Design review of an antibody Fv against a Desulfurispirillum indicum excisionase-family protein

The target is a DNA-binding domain protein of the excisionase family from Desulfurispirillum indicum. Its site is a largely helical surface with adjoining loops, mixing hydrophobic and charged side chains. All structures and binding outcomes here are computational estimates, and none has been measured.

Target sequence: MQDKLLPSECHVASSDKGMPDQLIGVNQIAEMLSISKDFVRKLDRTGEMPKSLKLGRRRLWKESEIEEWIARKLESRK

Starting Fv: VH: QVHLVQSGSELKKPGASVKVSCKASGYSIADYLMKWVRQAPGQGLEWMGWISAKANYPAYAQGFTGRFVFSLDTSVDTAFLEISSLKTEDTGIYYCATSEKPVTRPYLLQLFNKDVWGRGTLVTVSS VL: QSVLTQPPSASGTPGQSVNISCSGSSSNIRNADVYWYQQLPGTAPKLLIYRNNERPSGVPDRFSGSKSDTSASLAISGLRSEDEADYYCATYDFDTMDGLFGGGTKLTVL

The two are predicted to dock like this:
Amino acid sequence: MQDKLLPSECHVASSDKGMPDQLIGVNQIAEMLSISKDFVRKLDRTGEMPKSLKLGRRRLWKESEIEEWIARKLESRK
Amino acid sequence: QVHLVQSGSELKKPGASVKVSCKASGYSIADYLMKWVRQAPGQGLEWMGWISAKANYPAYAQGFTGRFVFSLDTSVDTAFLEISSLKTEDTGIYYCATSEKPVTRPYLLQLFNKDVWGRGTLVTVSS
Amino acid sequence: QSVLTQPPSASGTPGQSVNISCSGSSSNIRNADVYWYQQLPGTAPKLLIYRNNERPSGVPDRFSGSKSDTSASLAISGLRSEDEADYYCATYDFDTMDGLFGGGTKLTVL
């Protein structure tokens, strides 16, 4: 697995609302949820997050899938 | 520099409604998360919830899911808190607060960051 | 349900140091950043510490923050009379997806 396949500015084309679907890592998810990177990794290990893609040493998620997951969590607490 | 200007004090009777405004200057509220905090007389700070244009919804803390409504008018950069069916226990100071940095994506839940606070609006509910 | 517990009061004399504790849980302090606010009488809260231990511009270095596991601490060294205020810890709670304030600590400088 090679890191050069997925630079920090890489994005996956998406049909959703004209915004490109980007691949994001642990740092961005931790920032989005205001939680530690170690907790993000725990949520991934316990199956509480959307499935990740592993490319080389990097673990990445589709941003759209993370956003949908957050939206469902916010709705379910009602 | 971001400034939040809140509307003036309100004196209301139980059962009435009140709408508190929080006008932002120095930015567009469409790009920022706004939070609301209550402080009853002599008491501590109480988280009420938040609203963001980017996240497409307001979010209310437990205890604030009924009579409390957050809204935004981005055309005049103003956030609103409306409280219906006022009770005497609603008496307190209501603060709005926002980050100094924009929210650049939906569901960016940085509820506490470097923030700026309004000076508060006193709402007094008394018969 | 989620609660951040602070002592209701603390005191010290000018020049001394004081620590104000904030006790939380795995749903908040262990896994989310801690913030501290100072509220002087009759004023809005002012951010004092963000992201556990960072100071905004204009906050003197005699104010410091730390955390360990489910607890956080605000340390104030070289106490001055103008430090007399209410102090609140705050954090994000992942289980409720809301912000959370501690009950506050009234600091008296004797």
């Amino acid at each position: 697995m090679q890191d050069k396949l997925l630079p920090s500015e890489c994005h996956v084309a998406s049909s959703d609302k004209g915004m490109p679907d980007q691949l994001i890592g642990v740092n961005q998810i931790a920032e989005m949820l205001s939680i530690s990177k170690d907790f993000v990794r725990k949520l991934d290990r316990t199956g509480e997050m959307p499935k990740s893609l592993k490319l080389g040493r990097r673990r990445l998620w589709k941003e759209s899938e993370i956003e949908e997951w957050i939206a469902r969590k916010l709705e379910s607490r009602k | 520099q971001v400034h939040l200007v809140q509307s003036g004090s309100e004196l209301k009777k139980p059962g009435a409604s009140v709408k508190v405004s929080c006008k932002a200057s120095g930015y567009s509220i469409a790009d920022y998360l706004m939070k609301w905090v209550r402080q009853a007389p002599g008491q501590g700070l109480e988280w009420m919830g938040w609203i963001s244009a980017k996240a497409n919804y307001p979010a209310y803390a437990q205890g604030f899911t009924g009579r409390f409504v957050f809204s935004l008018d981005t055309s005049v950069d103003t956030a609103f808190l409306e409280i219906s069916s006022l009770k005497t226990e609603d008496t307190g100071i209501y603060y709005c607060a926002t980050s100094e940095k924009p929210v650049t994506r939906p569901y960016l839940l940085q509820l506490f960051n470097k923030d700026v606070w309004g000076r508060g609006t006193l709402v007094t509910v008394s018969s | 349900q989620s609660v951040l517990t602070q002592p209701p009061s603390a005191s010290g004399t000018p020049g001394q140091s004081v620590n104000i504790s904030c006790s939380g849980s795995s749903s908040n302090i262990r896994n989310a950043d801690v913030y501290w606010y100072q509220q002087l009488p009759g004023t809005a809260p002012k951010l004092l510490i963000y992201r556990n231990n960072e100071r905004p511009s204009g906050v003197p270095d005699r104010f410091s923050g730390s955390k360990s596991d489910t607890s956080a601490s605000l340390a104030i060294s070289g106490l001055r009379s103008e430090d007399e205020a209410d102090y609140y810890c705050a954090t994000y709670d992942f289980d409720t997806m809301d912000g959370l304030f501690g009950g506050g600590t009234k600091l008296t400088v004797l």

Numbering is sequential along each chain, and residues without a heavy-chain or light-chain label belong to the target. In the starting model, heavy-chain CDR-H3 spans two helices, one carrying E31 to L33 and the other E63 to L74. Light-chain CDR-L1 and CDR-L3 cover the S34 to S36 loop and F39, with CDR-L3 also reaching K73, L74 and R77. Each variant is built on and compared with the working design, the best so far.

1. The predicted outcome of heavy-chain L108Y + heavy-chain Q110R + light-chain N31H is no real change in binding. The tyrosine lies against E31 and M32 as the leucine did, and the histidine keeps the asparagine's backbone hydrogen bond to S36 and contact with F39. The arginine adds a salt bridge to E31, while heavy-chain Y57 loses L74. The starting Fv remains the working design.

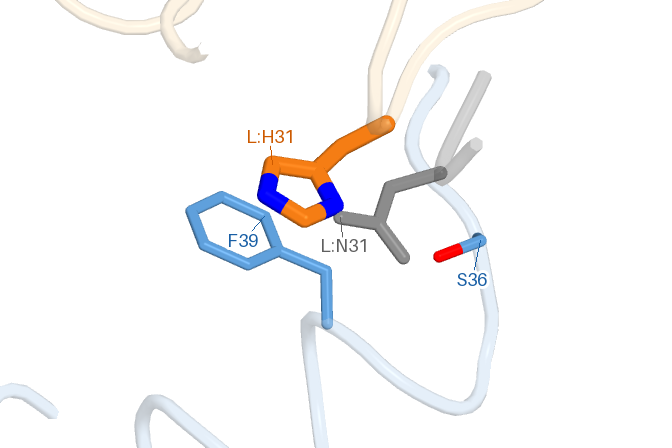
Light-chain N31H beside target S36 and F39, with the old side chain gray, the new one orange and target residues blue. Only one of the repeated predictions is pictured each time, with dashes for its possible hydrogen bonds; the discussion ignores those that don't recur across predictions.

2. Heavy-chain R105Y + Y107F + L108S is predicted to be a stronger binder and becomes the working design. Heavy-chain Y105 gives up the arginine's salt bridge to E63 but spreads across I24, Q28, M32 and E63. Heavy-chain F107 leaves E67 and keeps I70, A71 and L74, nonpolar neighbors that suit a plain ring. The serine only grazes M32. Elsewhere, heavy-chain Y57 gains a hydrogen bond to E75, heavy-chain L109 reaches I70 and heavy-chain Q110 settles against E31. Broader hydrophobic packing is a plausible cause, though no single mutation can be credited.

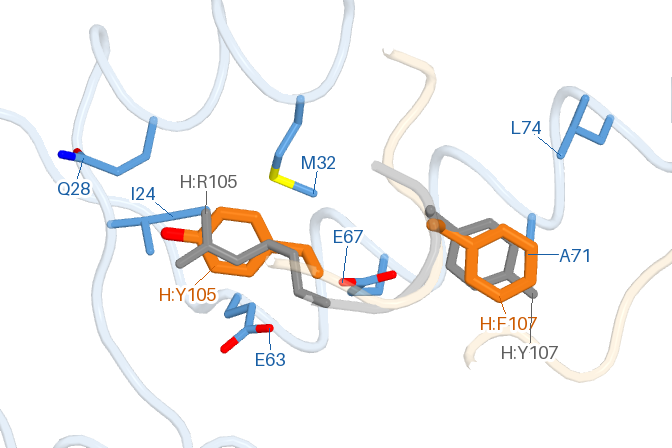
Heavy-chain Y107F and R105Y among target I24, Q28, M32, E63, E67, A71 and L74.

3. The predicted affinity of heavy-chain Y105R + heavy-chain Q110S + light-chain M97F comes out far behind. The arginine restores the E63 salt bridge but loses I24 and Q28. The serine keeps the hydrogen bond to the E31 backbone, without the glutamine's other contacts there. The phenylalanine adds I70 to K73 and L74 but drops a backbone hydrogen bond to R77. Even with heavy-chain K101 newly pairing with E31, salt bridges apparently do not cover the losses.

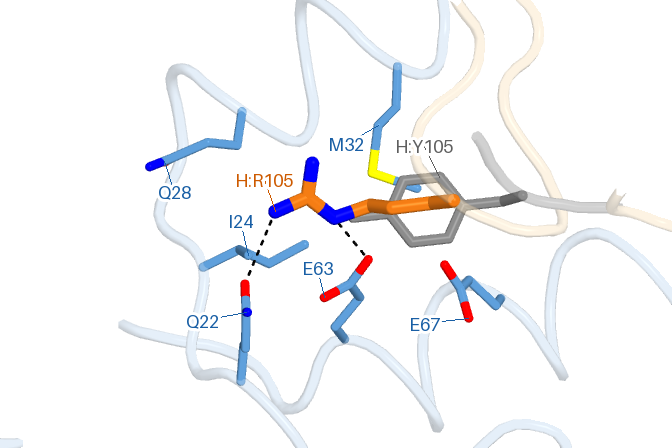
Heavy-chain Y105R with target I24, Q28, M32 and E63 among the residues drawn.

4. In the prediction, heavy-chain K114M + light-chain D33N + light-chain Y92N performs better than the working design and replaces it. Light-chain N33 hydrogen-bonds to S34 through both backbone and side chain, where the aspartate made only marginal contact. Light-chain N92 trades packing on I35 for a hydrogen bond to the L33 backbone, and light-chain Y35 gains one to S34. Backbone hydrogen bonds from heavy-chain L109 to S34 and light-chain T96 to R77 disappear. Heavy-chain position 114 has no lasting target contact with either residue, so the likeliest explanation is that small amides suit the polar groups of this loop.

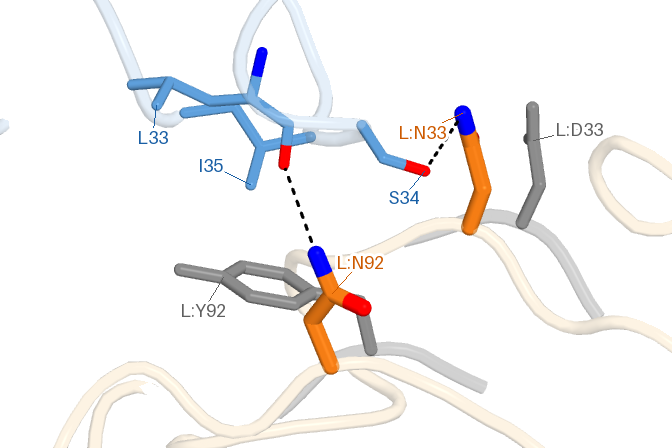
Light-chain Y92N and D33N beside target L33, S34 and I35.

5. With light-chain Y35L + F94Y + T96Q in place, the binder is expected to underperform the working design. Leucine cannot make the tyrosine's hydrogen bond to S34 and loses steady contact. Light-chain Y94 keeps F39 but exchanges L33 and I35 for L43 and K73, perhaps because its hydroxyl fits poorly among nonpolar side chains. Light-chain position 96 stays peripheral to R77.

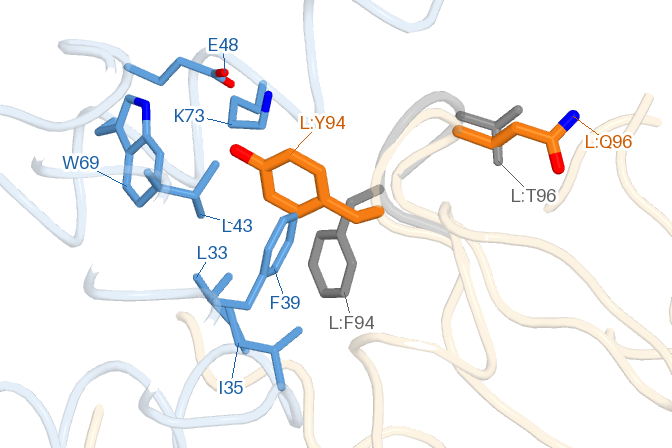
Light-chain F94Y and T96Q with nearby target residues, including L33, I35, F39, L43 and K73.

6. The computed outcome of heavy-chain Y57R + heavy-chain Q110N + light-chain N33S is a loss of binding. In CDR-H2, the arginine only brushes E75, where the tyrosine hydrogen-bonded to it and also covered L74. The shorter asparagine loses the glutamine's hold on E31, and the serine keeps only the backbone hydrogen bond to S34. Light-chain N92 also releases L33, so the cost may be spread across the interface.

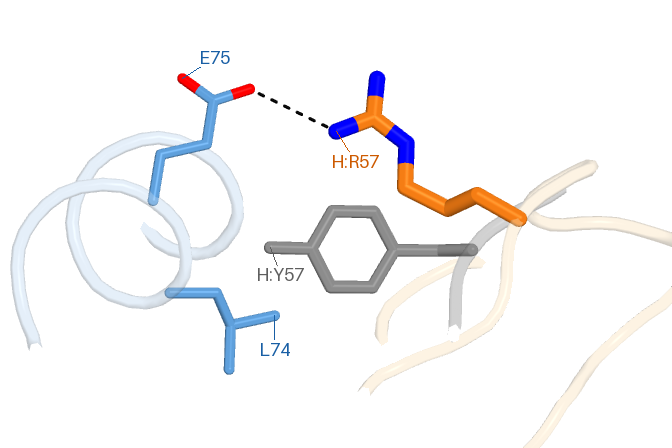
Heavy-chain Y57R beside target L74 and E75.

7. Heavy-chain Y105S + light-chain N31P + light-chain Y35H is modelled as a weaker binder. The serine hydrogen-bonds to E67 but leaves the I24, M32 and E63 patch, which it is probably too small to cover. The proline preserves the S36 and F39 contacts, while the histidine loses the hydrogen bond to S34. Heavy-chain F107 also slips off L74, and light-chain N92 off L33.

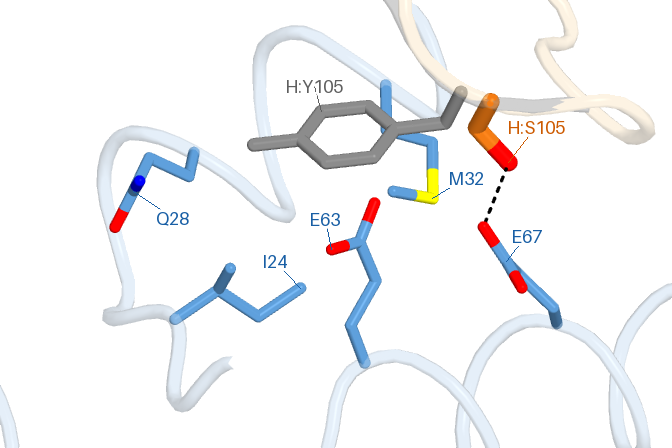
Heavy-chain Y105S with target I24, Q28, M32, E63 and E67.

8. The expected affinity of heavy-chain Y105V + heavy-chain Q110R + light-chain N92A comes out far behind. The complex cannot be modelled reliably, so new contacts are unknown. The replaced residues covered I24, M32 and E63 and hydrogen-bonded to the backbones of E31 and L33. Heavy-chain Q110R is tolerated in variant 1, which casts more suspicion on the other two, although that background differs.

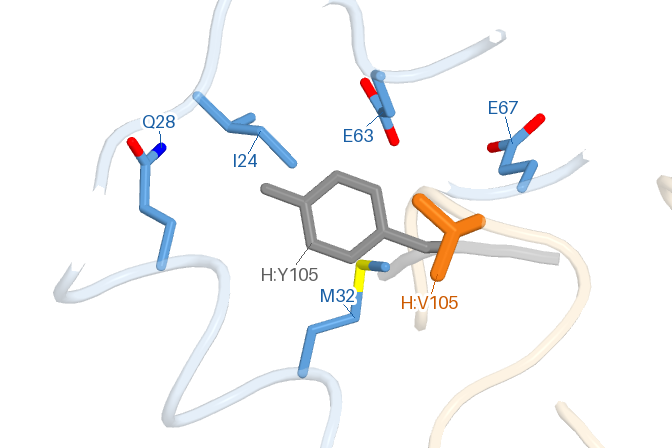
Heavy-chain Y105V with target I24, Q28, M32, E63 and E67.

9. Heavy-chain S108V + heavy-chain Q110P + light-chain N33D is predicted to perform far worse than the working design. The valine gains packing on M32, and the aspartate keeps the asparagine's contacts with S34. The proline, which has no hydrogen-bond donor, loses E31 and rests on S34 instead, and light-chain N92 loses L33. These losses may contribute, as may the added negative charge, but the contacts do not fully explain so large a drop.

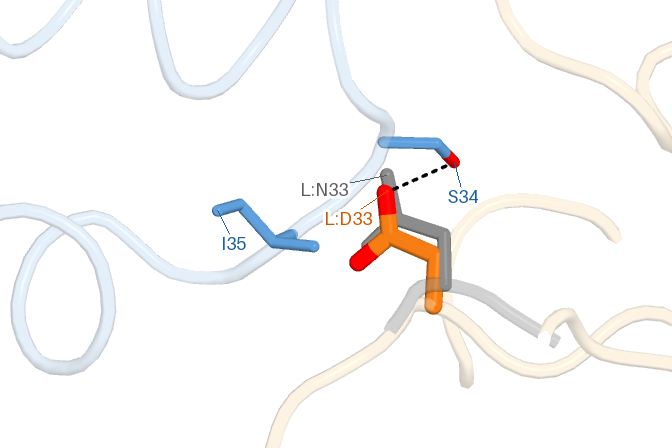
Light-chain N33D beside target S34 and I35.

10. With heavy-chain Y57R + heavy-chain Y105R + light-chain F94L in place, the binder falls far short of the working design in the prediction. The arginines form salt bridges to E75 and E63 but give up L74 and I24, respectively. The leucine keeps I35 and F39 without reaching L33. Light-chain M97 also loses L74, while light-chain T96 regains R77. As in variant 3, charge pairing seems a poor exchange for aromatic packing.

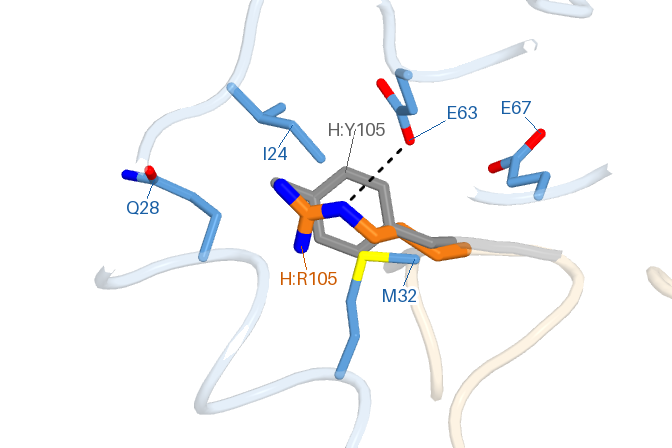
Heavy-chain Y105R with target I24, Q28, M32, E63 and E67, the old binder laid onto the new pose.

11. The modelled outcome of heavy-chain Y105R + light-chain N31Q + light-chain T96A is a loss of binding. The light-chain mutations leave their contacts with S36, F39 and R77 essentially unchanged. The arginine again pairs with E63 and loses I24, and heavy-chain L109 loses I70. With little else altered, this is the clearest suggestion that heavy-chain position 105 prefers tyrosine.

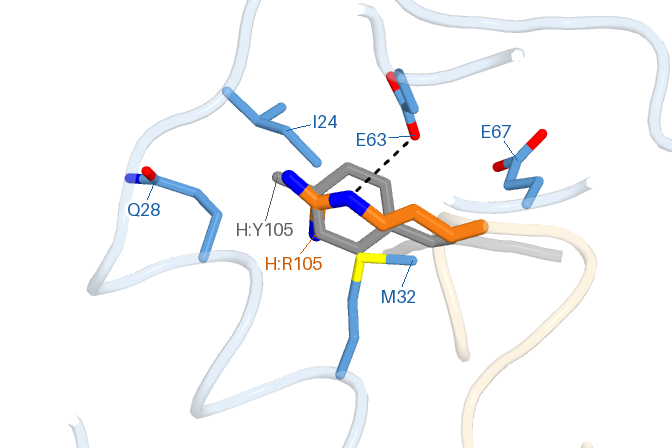
Heavy-chain Y105R with target I24, Q28, M32, E63 and E67.

12. Heavy-chain A59F + heavy-chain S108T + light-chain T96I is predicted to be about as effective a binder as the working design. The phenylalanine reaches P7, L74 and R77, where the alanine only skimmed R77. The threonine hydrogen-bonds to the M32 backbone, and the isoleucine stays peripheral. The pose shifts, however: heavy-chain Y57 moves from L74 to L5, L6 and P7, heavy-chain Y105 loses I24, and heavy-chain P106 loses E67. Gains and losses seem to cancel, and the mutations are not carried forward.

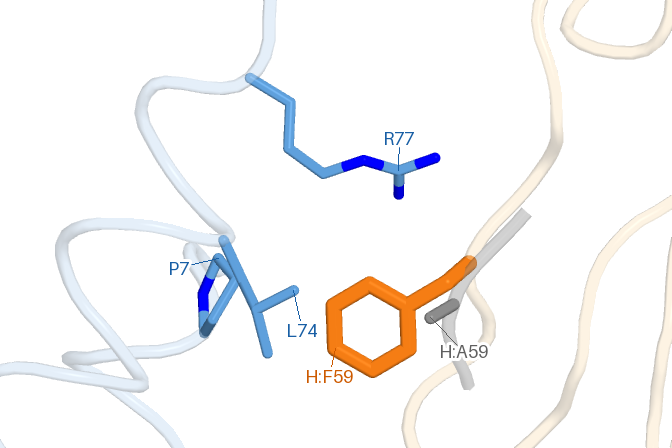
Heavy-chain A59F with target P7, L74 and R77.

13. The computed affinity of heavy-chain P106L + heavy-chain L109F + light-chain Y35V comes out behind. The leucine touches E67 as the proline did. The phenylalanine keeps L33 and the backbone hydrogen bond to M32 but trades I70 for L74. The valine loses the hydrogen bond to S34. The binder shifts, possibly to fit the larger ring, with heavy-chain Y105 leaving I24 and light-chain N92 leaving L33.

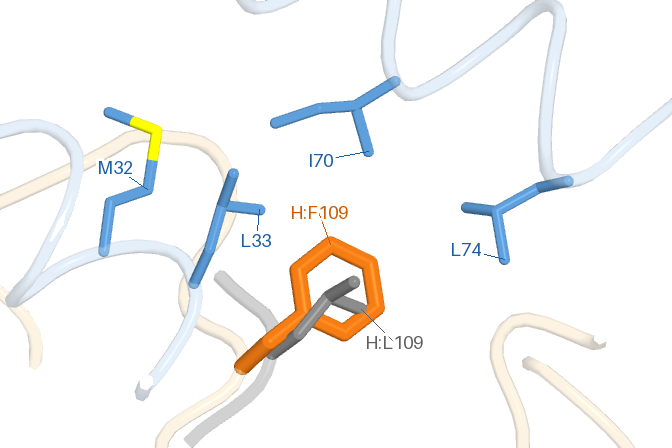
Heavy-chain L109F among target M32, L33, I70 and L74.

14. Heavy-chain F107K + S108F + Q110H is expected to perform far worse than the working design. The lysine forms a salt bridge with E67, abandoning the nonpolar patch of A13, I70, A71 and L74. The new phenylalanine picks up only I70, and the histidine loses the hydrogen bond to E31. In the shifted pose, heavy-chain W50, Y105 and P106 lose L74, M32 and E67, respectively, which suggests that the original ring helps seat the binder.

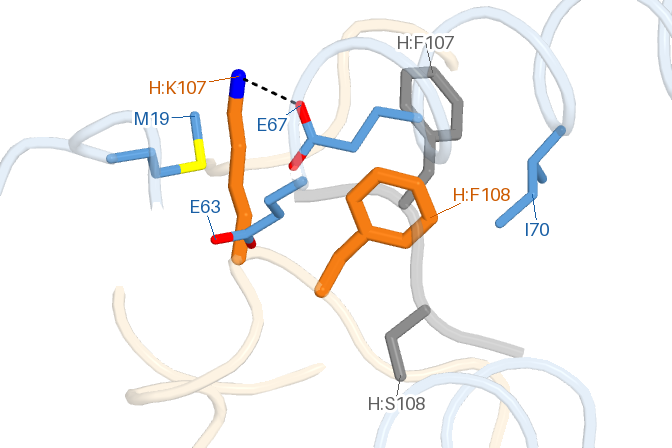
Heavy-chain F107K and S108F with target M19, E63, E67 and I70, the old binder laid onto the new pose.

15. With heavy-chain F107Y + heavy-chain S108T + light-chain N31G in place, the binder is predicted to underperform the working design by a wide margin. The tyrosine gains E67 but loses A13 and L74, and the glycine keeps the S36 hydrogen bond but loses F39. Heavy-chain Y105 leaves I24, and light-chain N92 leaves L33. The threonine bonds to the M32 backbone as in the neutral variant 12, so the added hydroxyl on the ring and the glycine are the likelier causes.

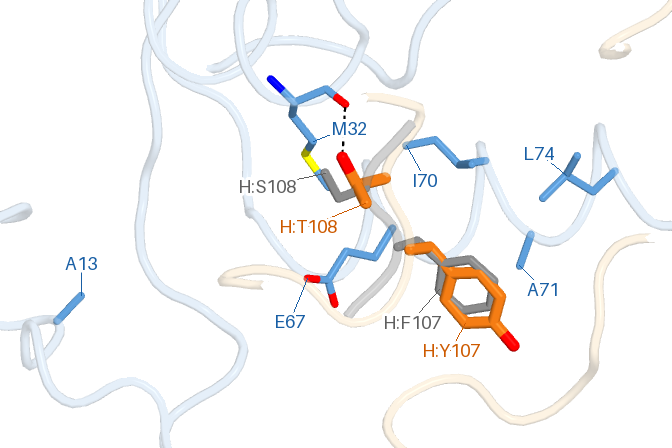
Heavy-chain F107Y and S108T with target A13, M32, E67, I70, A71 and L74.

16. The expected outcome of light-chain N33Q + F94M + M97Q is a large loss of binding. Light-chain Q33 loses the side-chain hydrogen bond to S34, and light-chain M94 keeps I35 and F39 but loses L33. Light-chain Q97 adds R77 while placing a polar group against K73 and L74. Light-chain Y35 and N92 both lose their hydrogen bonds, although heavy-chain L109 regains one to S34. The network around this loop seems sensitive to side-chain length and shape.

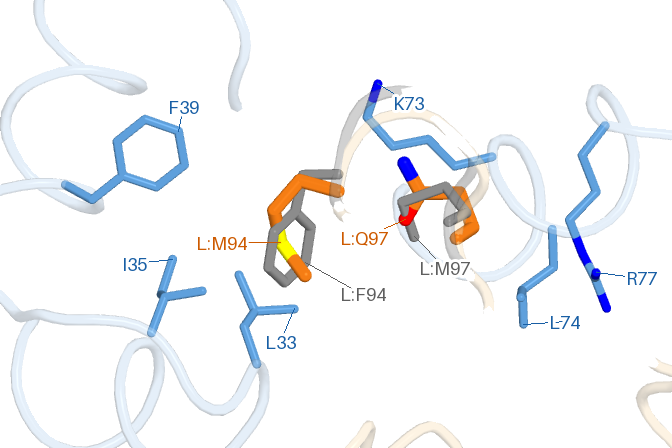
Light-chain M97Q and F94M with target L33, I35, F39, K73, L74 and R77.

17. Heavy-chain Y105M + heavy-chain P106E + light-chain F94R is predicted to be a far weaker binder. No dependable pose emerges, so any explanation rests on the old contacts. The methionine removes the ring from I24 and M32, the glutamate would face the like-charged E67, and the arginine would bring charge among L33, I35 and F39.

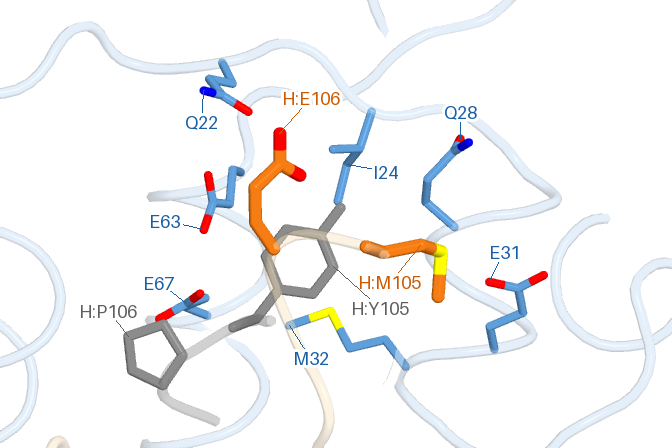
Heavy-chain Y105M and P106E near target I24, M32, E63 and E67, the variant laid onto the earlier design's pose.

The best design overall is variant 4, which carries heavy-chain R105Y + Y107F + L108S + K114M and light-chain D33N + Y92N. Its interface is modelled with confidence, and it is predicted to bind far better than the starting Fv.

Final Fv: VH: QVHLVQSGSELKKPGASVKVSCKASGYSIADYLMKWVRQAPGQGLEWMGWISAKANYPAYAQGFTGRFVFSLDTSVDTAFLEISSLKTEDTGIYYCATSEKPVTYPFSLQLFNMDVWGRGTLVTVSS VL: QSVLTQPPSASGTPGQSVNISCSGSSSNIRNANVYWYQQLPGTAPKLLIYRNNERPSGVPDRFSGSKSDTSASLAISGLRSEDEADYYCATNDFDTMDGLFGGGTKLTVL

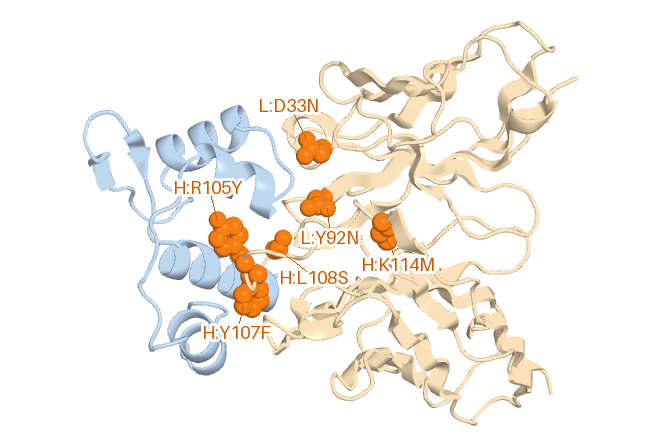
The whole final complex, with the target pale blue, the binder pale orange and side chains that differ from the start shown as orange spheres.

Because mutations always come in groups, the preferences at individual positions are inferences. The predictions favor hydrophobic coverage of the helices: tyrosine at heavy-chain 105 over I24 and M32, phenylalanine at heavy-chain 107 over A13, I70, A71 and L74, leucine at heavy-chain 109 against L33 and I70, and phenylalanine at light-chain 94 against L33, I35 and F39. Heavy-chain Y57 and light-chain M97 add to the cover on L74.

Around E31 to S34, the predictions favor neutral hydrogen-bonding side chains of the right length: asparagine at light-chain 33 and 92, tyrosine at light-chain 35 and glutamine at heavy-chain 110. Light-chain 31, which meets S36 through its backbone, keeps its contacts with every replacement tried except glycine, and heavy-chain 108 and light-chain 96 look fairly permissive. Light-chain D98 keeps its salt bridge to R77 from the starting design to the final one, but the predictions argue against trading aromatic rings for salt bridges to E63, E67 or E75. They also disfavor adding polar groups to the nonpolar patches and disturbing the hydrogen bonds to L33 and S34.